Scientist: A phenylalanine on a helix sits in the middle of this site on ribosome-binding factor A from Nitrosococcus oceani. The target's sequence is: MSQEFSRARRVGELLQRELARLFQEELKDPRVKLVTVSHVRVSPDLRQAKAYVTFLGKEEDTQEQLAVLNKAAGFLQHGLSQRVELRVIPRLQFVYDDSIERGRRLSALIDKAVQKETDGESDNSTE

The binder is a nanobody, starting as: QVQLVESGGGLVQAGGSLRLSCAASGSTFSSLFMGWYRQAPGKERELVAAIGPRLGLTYYADSVKGRFTISRDNAKNTVYLQMNSLKPEDTAVYYCAAGGFPLDYSYWGQGTQVTVSS

How do they meet?

Colleague: All the complexes are modeled, and the binding outcomes are predictions drawn from them rather than measurements. That phenylalanine, target Phe75, is surrounded by binder Phe33 from CDR1, Ala50, Leu57 and Tyr59 from CDR2, and Pro102 and Leu103 from CDR3. The CDR2 loop also hydrogen-bonds to target Glu26, while binder Phe101 reaches a hydrophobic patch and binder Asp104 pairs with target Lys71.

Scientist: What happens with A50F and L55Y in CDR2?

Colleague: That design is far less likely to bind, by the model. Binder Ala50 originally rests against target Phe75, and binder Leu55 against target Glu25 and Glu26. The larger rings may crowd the interface, but no reliable pose emerges to show it.

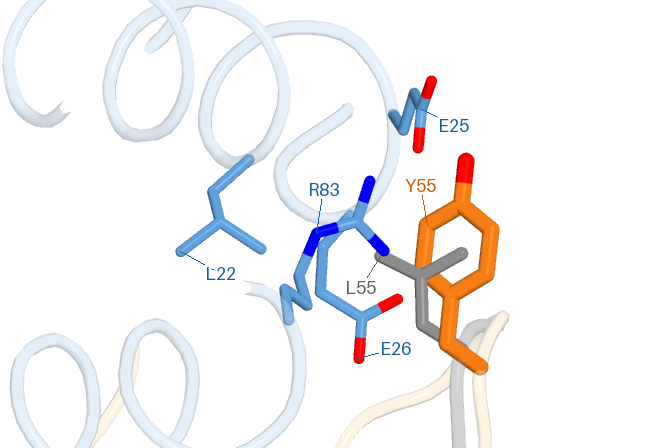
L55Y is laid onto the earlier pose near target Glu25 and Glu26, with the old side chain gray, the new one orange and the target's residues blue. Each close-up shows one of several predicted models, with close polar atoms joined by dashes; some don't hold up in repeat predictions, and the text doesn't count them.

Scientist: Back on the starting sequence, what about R54K and L57D?

Colleague: A large predicted loss, with no dependable placement of the binder. Lysine keeps the charge of binder Arg54, which hydrogen-bonds to target Glu26. Aspartate puts a charge where binder Leu57 covers target Phe75 and Gly79. Burying it could be costly, though either replacement may be responsible.

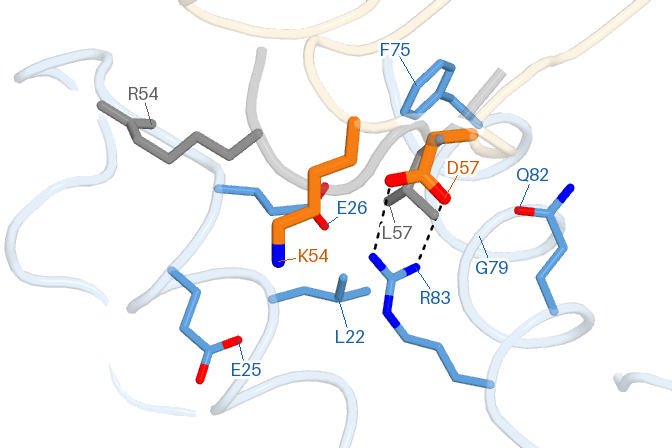
L57D and R54K are shown with target Glu26, Phe75 and Gly79.

Scientist: And P53Y with L103P?

Colleague: They are expected to reduce affinity sharply. Binder Pro53 normally touches target Glu26, and binder Leu103 touches target Phe75. The new contacts are uncertain. Since proline restricts the backbone, removing one and adding another might reshape both loops.

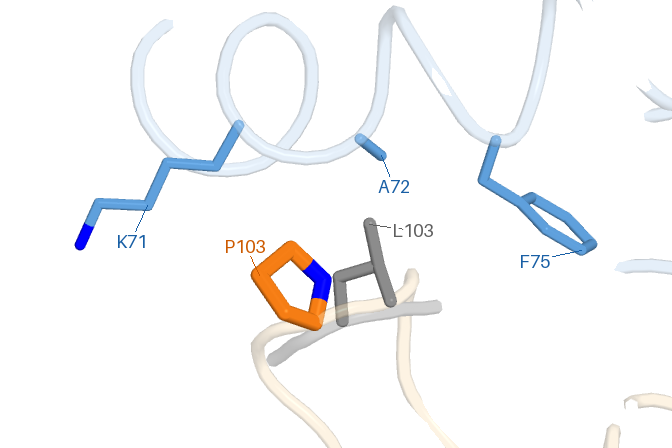
L103P appears beside target Lys71, Ala72 and Phe75.

Scientist: How do R54Y and F101R fare?

Colleague: This is expected to be a much weaker binder, and its pose is unresolved. Binder Phe101 lies among target Leu27, Val32, Val68, Leu69 and Ala72, nonpolar surroundings that probably suit arginine poorly. Losing binder Arg54 may contribute too.

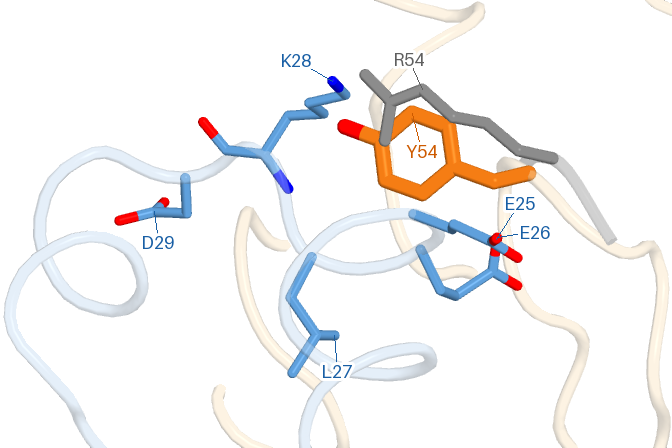
R54Y is overlaid on the earlier pose near target Glu26 and Lys28.

Scientist: What do R54D and L55S do?

Colleague: They bring a large predicted loss. Both original residues hydrogen-bond through their backbones to target Glu26. Aspartate may be repelled by that acidic region, and serine offers less packing surface than leucine, but there is no trustworthy complex to check.

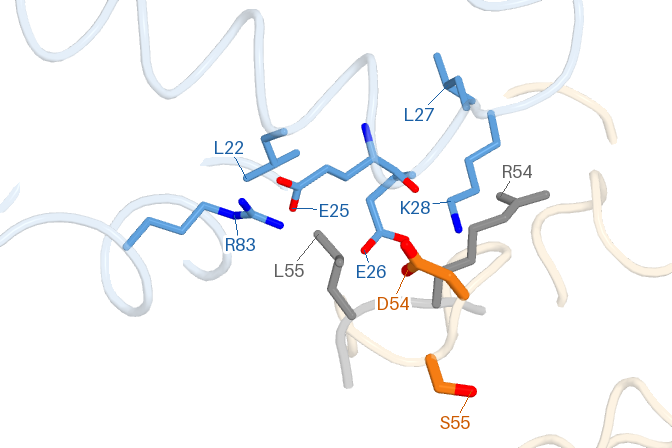
R54D and L55S are drawn with target Glu25, Glu26 and Lys28.

Scientist: What about L55V with T58V?

Colleague: By the model, binding is far less likely, and no clear pose forms. Binder Thr58 only grazes target His78 and Gln82 to begin with. Valine removes its hydroxyl, and at position 55 it branches closer to the backbone than leucine, possibly disturbing the bond to target Glu26.

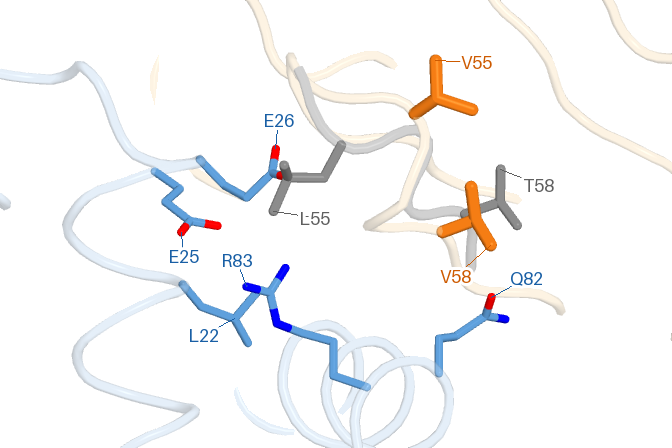
L55V and T58V appear with target Glu25, Glu26 and Gln82.

Scientist: And R54W with T58Y?

Colleague: Affinity is expected to fall steeply, so the starting sequence remains the working design. Bulky rings replace the arginine beside target Glu26 and Lys28 and the lightly engaged threonine. They may fit poorly, though the model cannot place this binder with confidence.

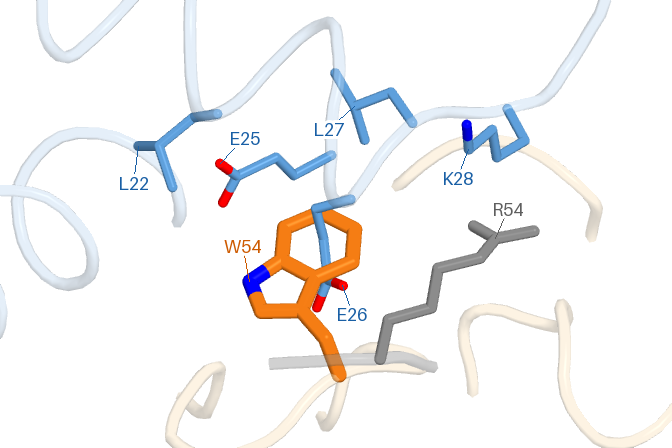
R54W is superimposed on the earlier pose beside target Glu26 and Lys28.

Scientist: How about S31N in CDR1 and F101Y in CDR3?

Colleague: A predicted gain, and this becomes the working design. Binder Ser31 has no steady partner, whereas Asn31 leans on target Lys28. Binder Tyr101 keeps target Leu27, Val32, Val68 and Leu69 but gives up Ala72. Elsewhere, binder Leu57 reaches target Arg83, and the backbone of binder Thr58 hydrogen-bonds to target Gln82. Widening the interface while keeping the ring plausibly helps, but neither replacement can be credited alone.

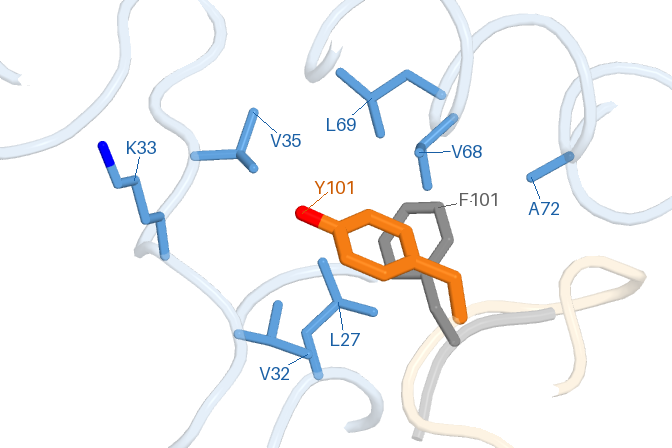
F101Y is shown among target Leu27, Val32, Val68 and Leu69.

Scientist: What follows from S106D and Y107E in CDR3?

Colleague: They are expected to enhance affinity, and both carry forward. Binder Tyr107 hydrogen-bonds to target Arg31, a contact Glu107 gives up. In exchange, previously unengaged position 106 forms a salt bridge to that arginine. The charge pairing may outweigh the losses, which include the bond to target Gln82 and binder Asp104's packing against target Lys71.

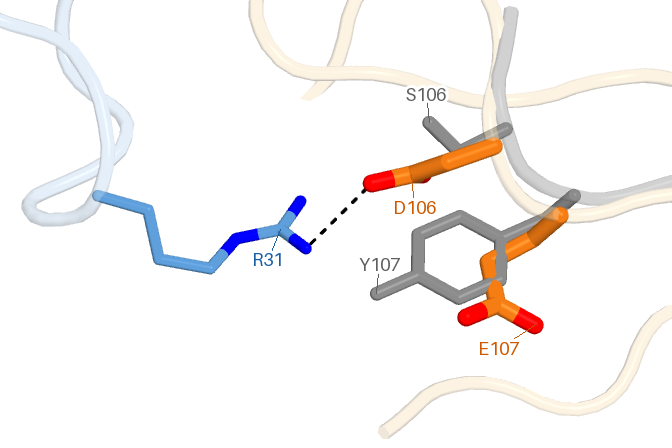
S106D and Y107E are drawn with target Arg31.

Scientist: What about F33I and R54N?

Colleague: That design is expected to bind far more weakly, and has no reliable pose. Binder Phe33 spans target Glu26, Leu27 and Phe75, which the smaller isoleucine may not manage. Asparagine also removes the binder's positive charge near target Glu26.

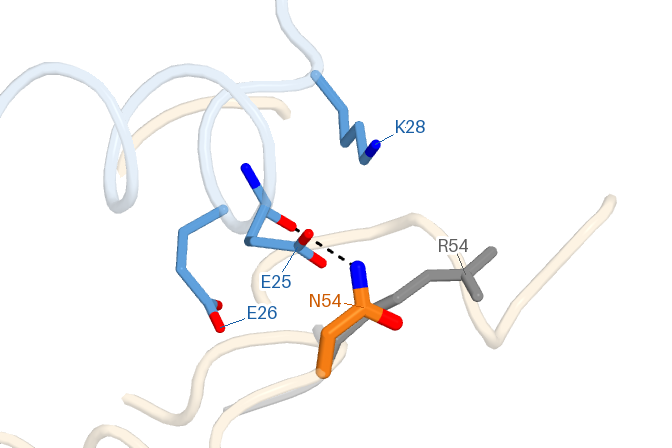
R54N appears near target Glu25, Glu26 and Lys28.

Scientist: And N31T with Y101I?

Colleague: A large predicted loss. Binder Thr31 lets go of target Lys28. In the working design, binder Tyr101 also hydrogen-bonds to target Gln65. Isoleucine keeps target Val32 and Val68 and adds Asp29, but loses Gln65, Leu27 and Leu69. New contacts elsewhere, including a salt bridge from binder Asp104 to target Arg31, apparently fail to compensate.

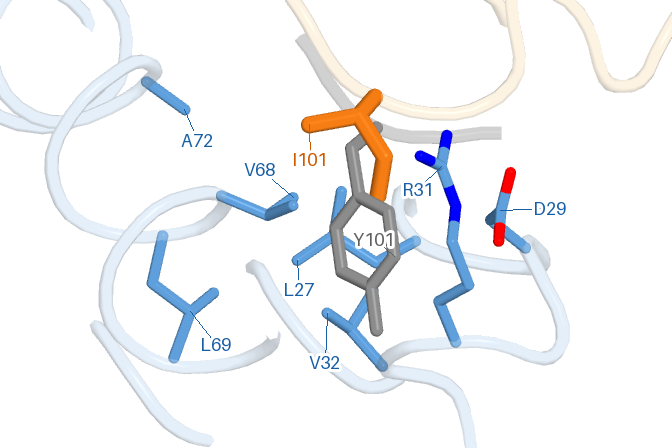
Y101I is shown with target Leu27, Asp29, Val32 and Val68.

Scientist: How do G100I and Y101K compare?

Colleague: They are expected to reduce affinity, though less severely. Binder Ile100 settles against target Asp29, Arg31 and Val32, which glycine merely skims. However, binder Lys101 retains only target Val32 and Val68, and the salt bridges to target Lys71 and Arg31 both disappear. Those losses probably outweigh the added packing.

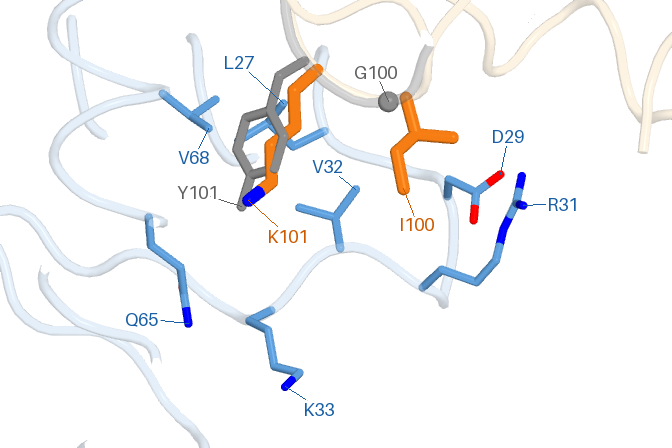
Y101K and G100I appear with target Asp29, Arg31, Val32 and Val68.

Scientist: What happens with G52S in CDR2 and G100P?

Colleague: The result is more likely to bind, by the model, and becomes the working design. Both glycines make only faint contact. Binder Ser52 now hydrogen-bonds to target Glu26 and touches Phe75, while binder Pro100 rests on target Asp29 and Arg31. Binder Tyr101 trades target Leu27 and Leu69 for a hydrogen bond to the backbone of Lys33, and the bond to target Gln82 returns. Replacing flexible glycines may also steady the loops, although the two effects cannot be separated.

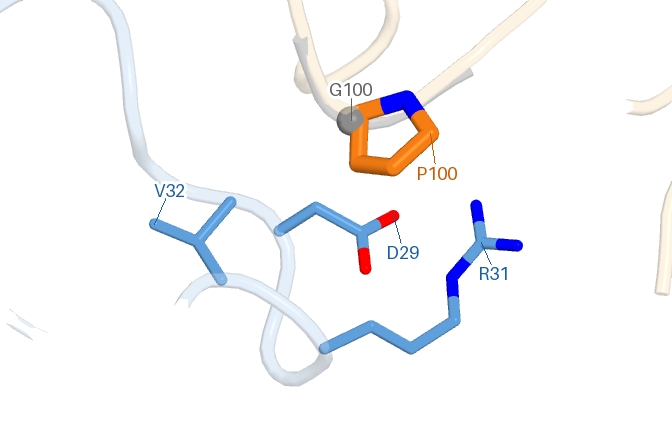
G100P is drawn beside target Asp29, Arg31 and Val32.

Scientist: And F33L with L57W?

Colleague: Predicted affinity drops greatly, and the pose is uncertain. Both original residues touch target Phe75, with binder Leu57 also meeting target Leu22 and Arg83. The replacements remain hydrophobic, which suggests that shape matters here too.

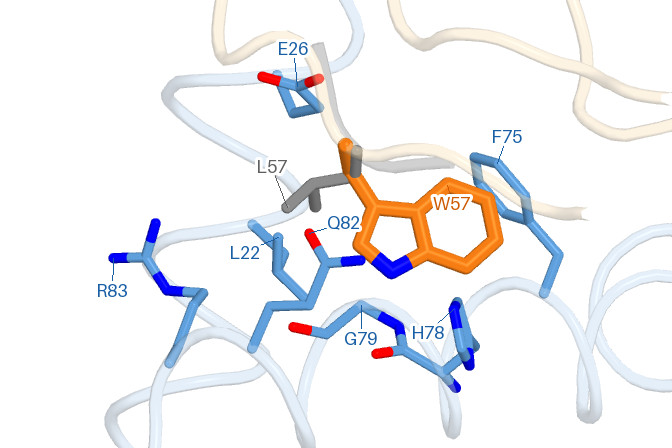
L57W is shown with target Leu22, Phe75 and Arg83.

Scientist: What about S52W and Y59V?

Colleague: This is expected to be a much weaker binder. Binder Trp52 reaches further, to target Leu22, Leu76 and Gly79, but loses serine's hydrogen bond to target Glu26. Binder Val59 keeps target Phe75 and His78 but loses Gly74. Binder Phe33 and Leu57 both come off target Phe75, so the tryptophan may be displacing its neighbors.

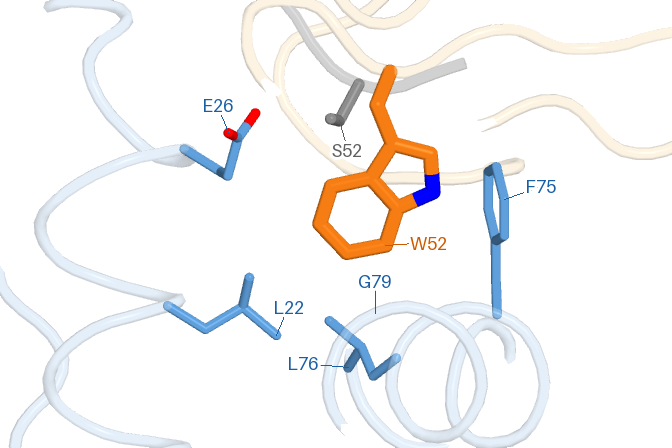
S52W appears among target Leu22, Glu26, Phe75, Leu76 and Gly79.

Scientist: Which design is best overall?

Colleague: The one carrying S31N, G52S, G100P, F101Y, S106D and Y107E. It has a confidently modeled interface and is expected to be a far stronger binder than the start. Its sequence is: QVQLVESGGGLVQAGGSLRLSCAASGSTFSNLFMGWYRQAPGKERELVAAISPRLGLTYYADSVKGRFTISRDNAKNTVYLQMNSLKPEDTAVYYCAAGPYPLDYDEWGQGTQVTVSS

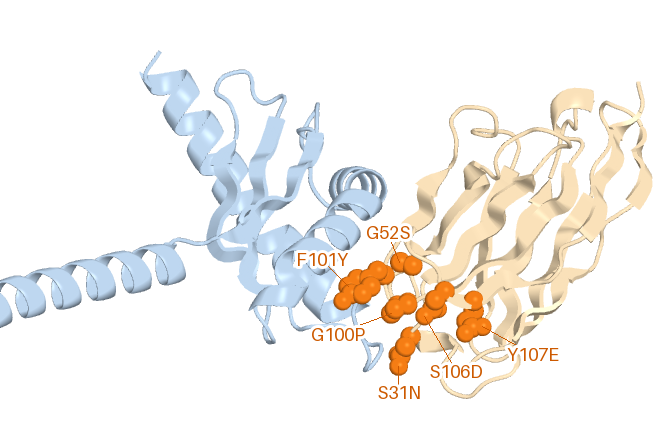
The whole final complex shows the target in pale blue, the binder in pale orange and the side chains that differ from the start as orange spheres.

Scientist: So what does this target want from a binder?

Colleague: The predictions favor a close hydrophobic fit around target Phe75, made by aromatic binder Phe33 and Tyr59, small Ala50, and aliphatic Leu57, Pro102 and Leu103. For target Glu26, they favor a small hydrogen-bond donor at binder position 52 and backbone bonds from binder Arg54 and Leu55. Nearby, polar binder Asn31 meets target Lys28.

In CDR3, they favor compact proline at 100, tyrosine at 101 for both packing and hydrogen bonds, and aspartates at 104 and 106 facing target Lys71 and Arg31.

They disfavor designs that add bulky rings or acidic residues to CDR2, replace binder Arg54 or Leu55, or remove the binder's rings at 33, 59 or 101. Because the replacements all come in pairs, each preference at a single position remains an inference.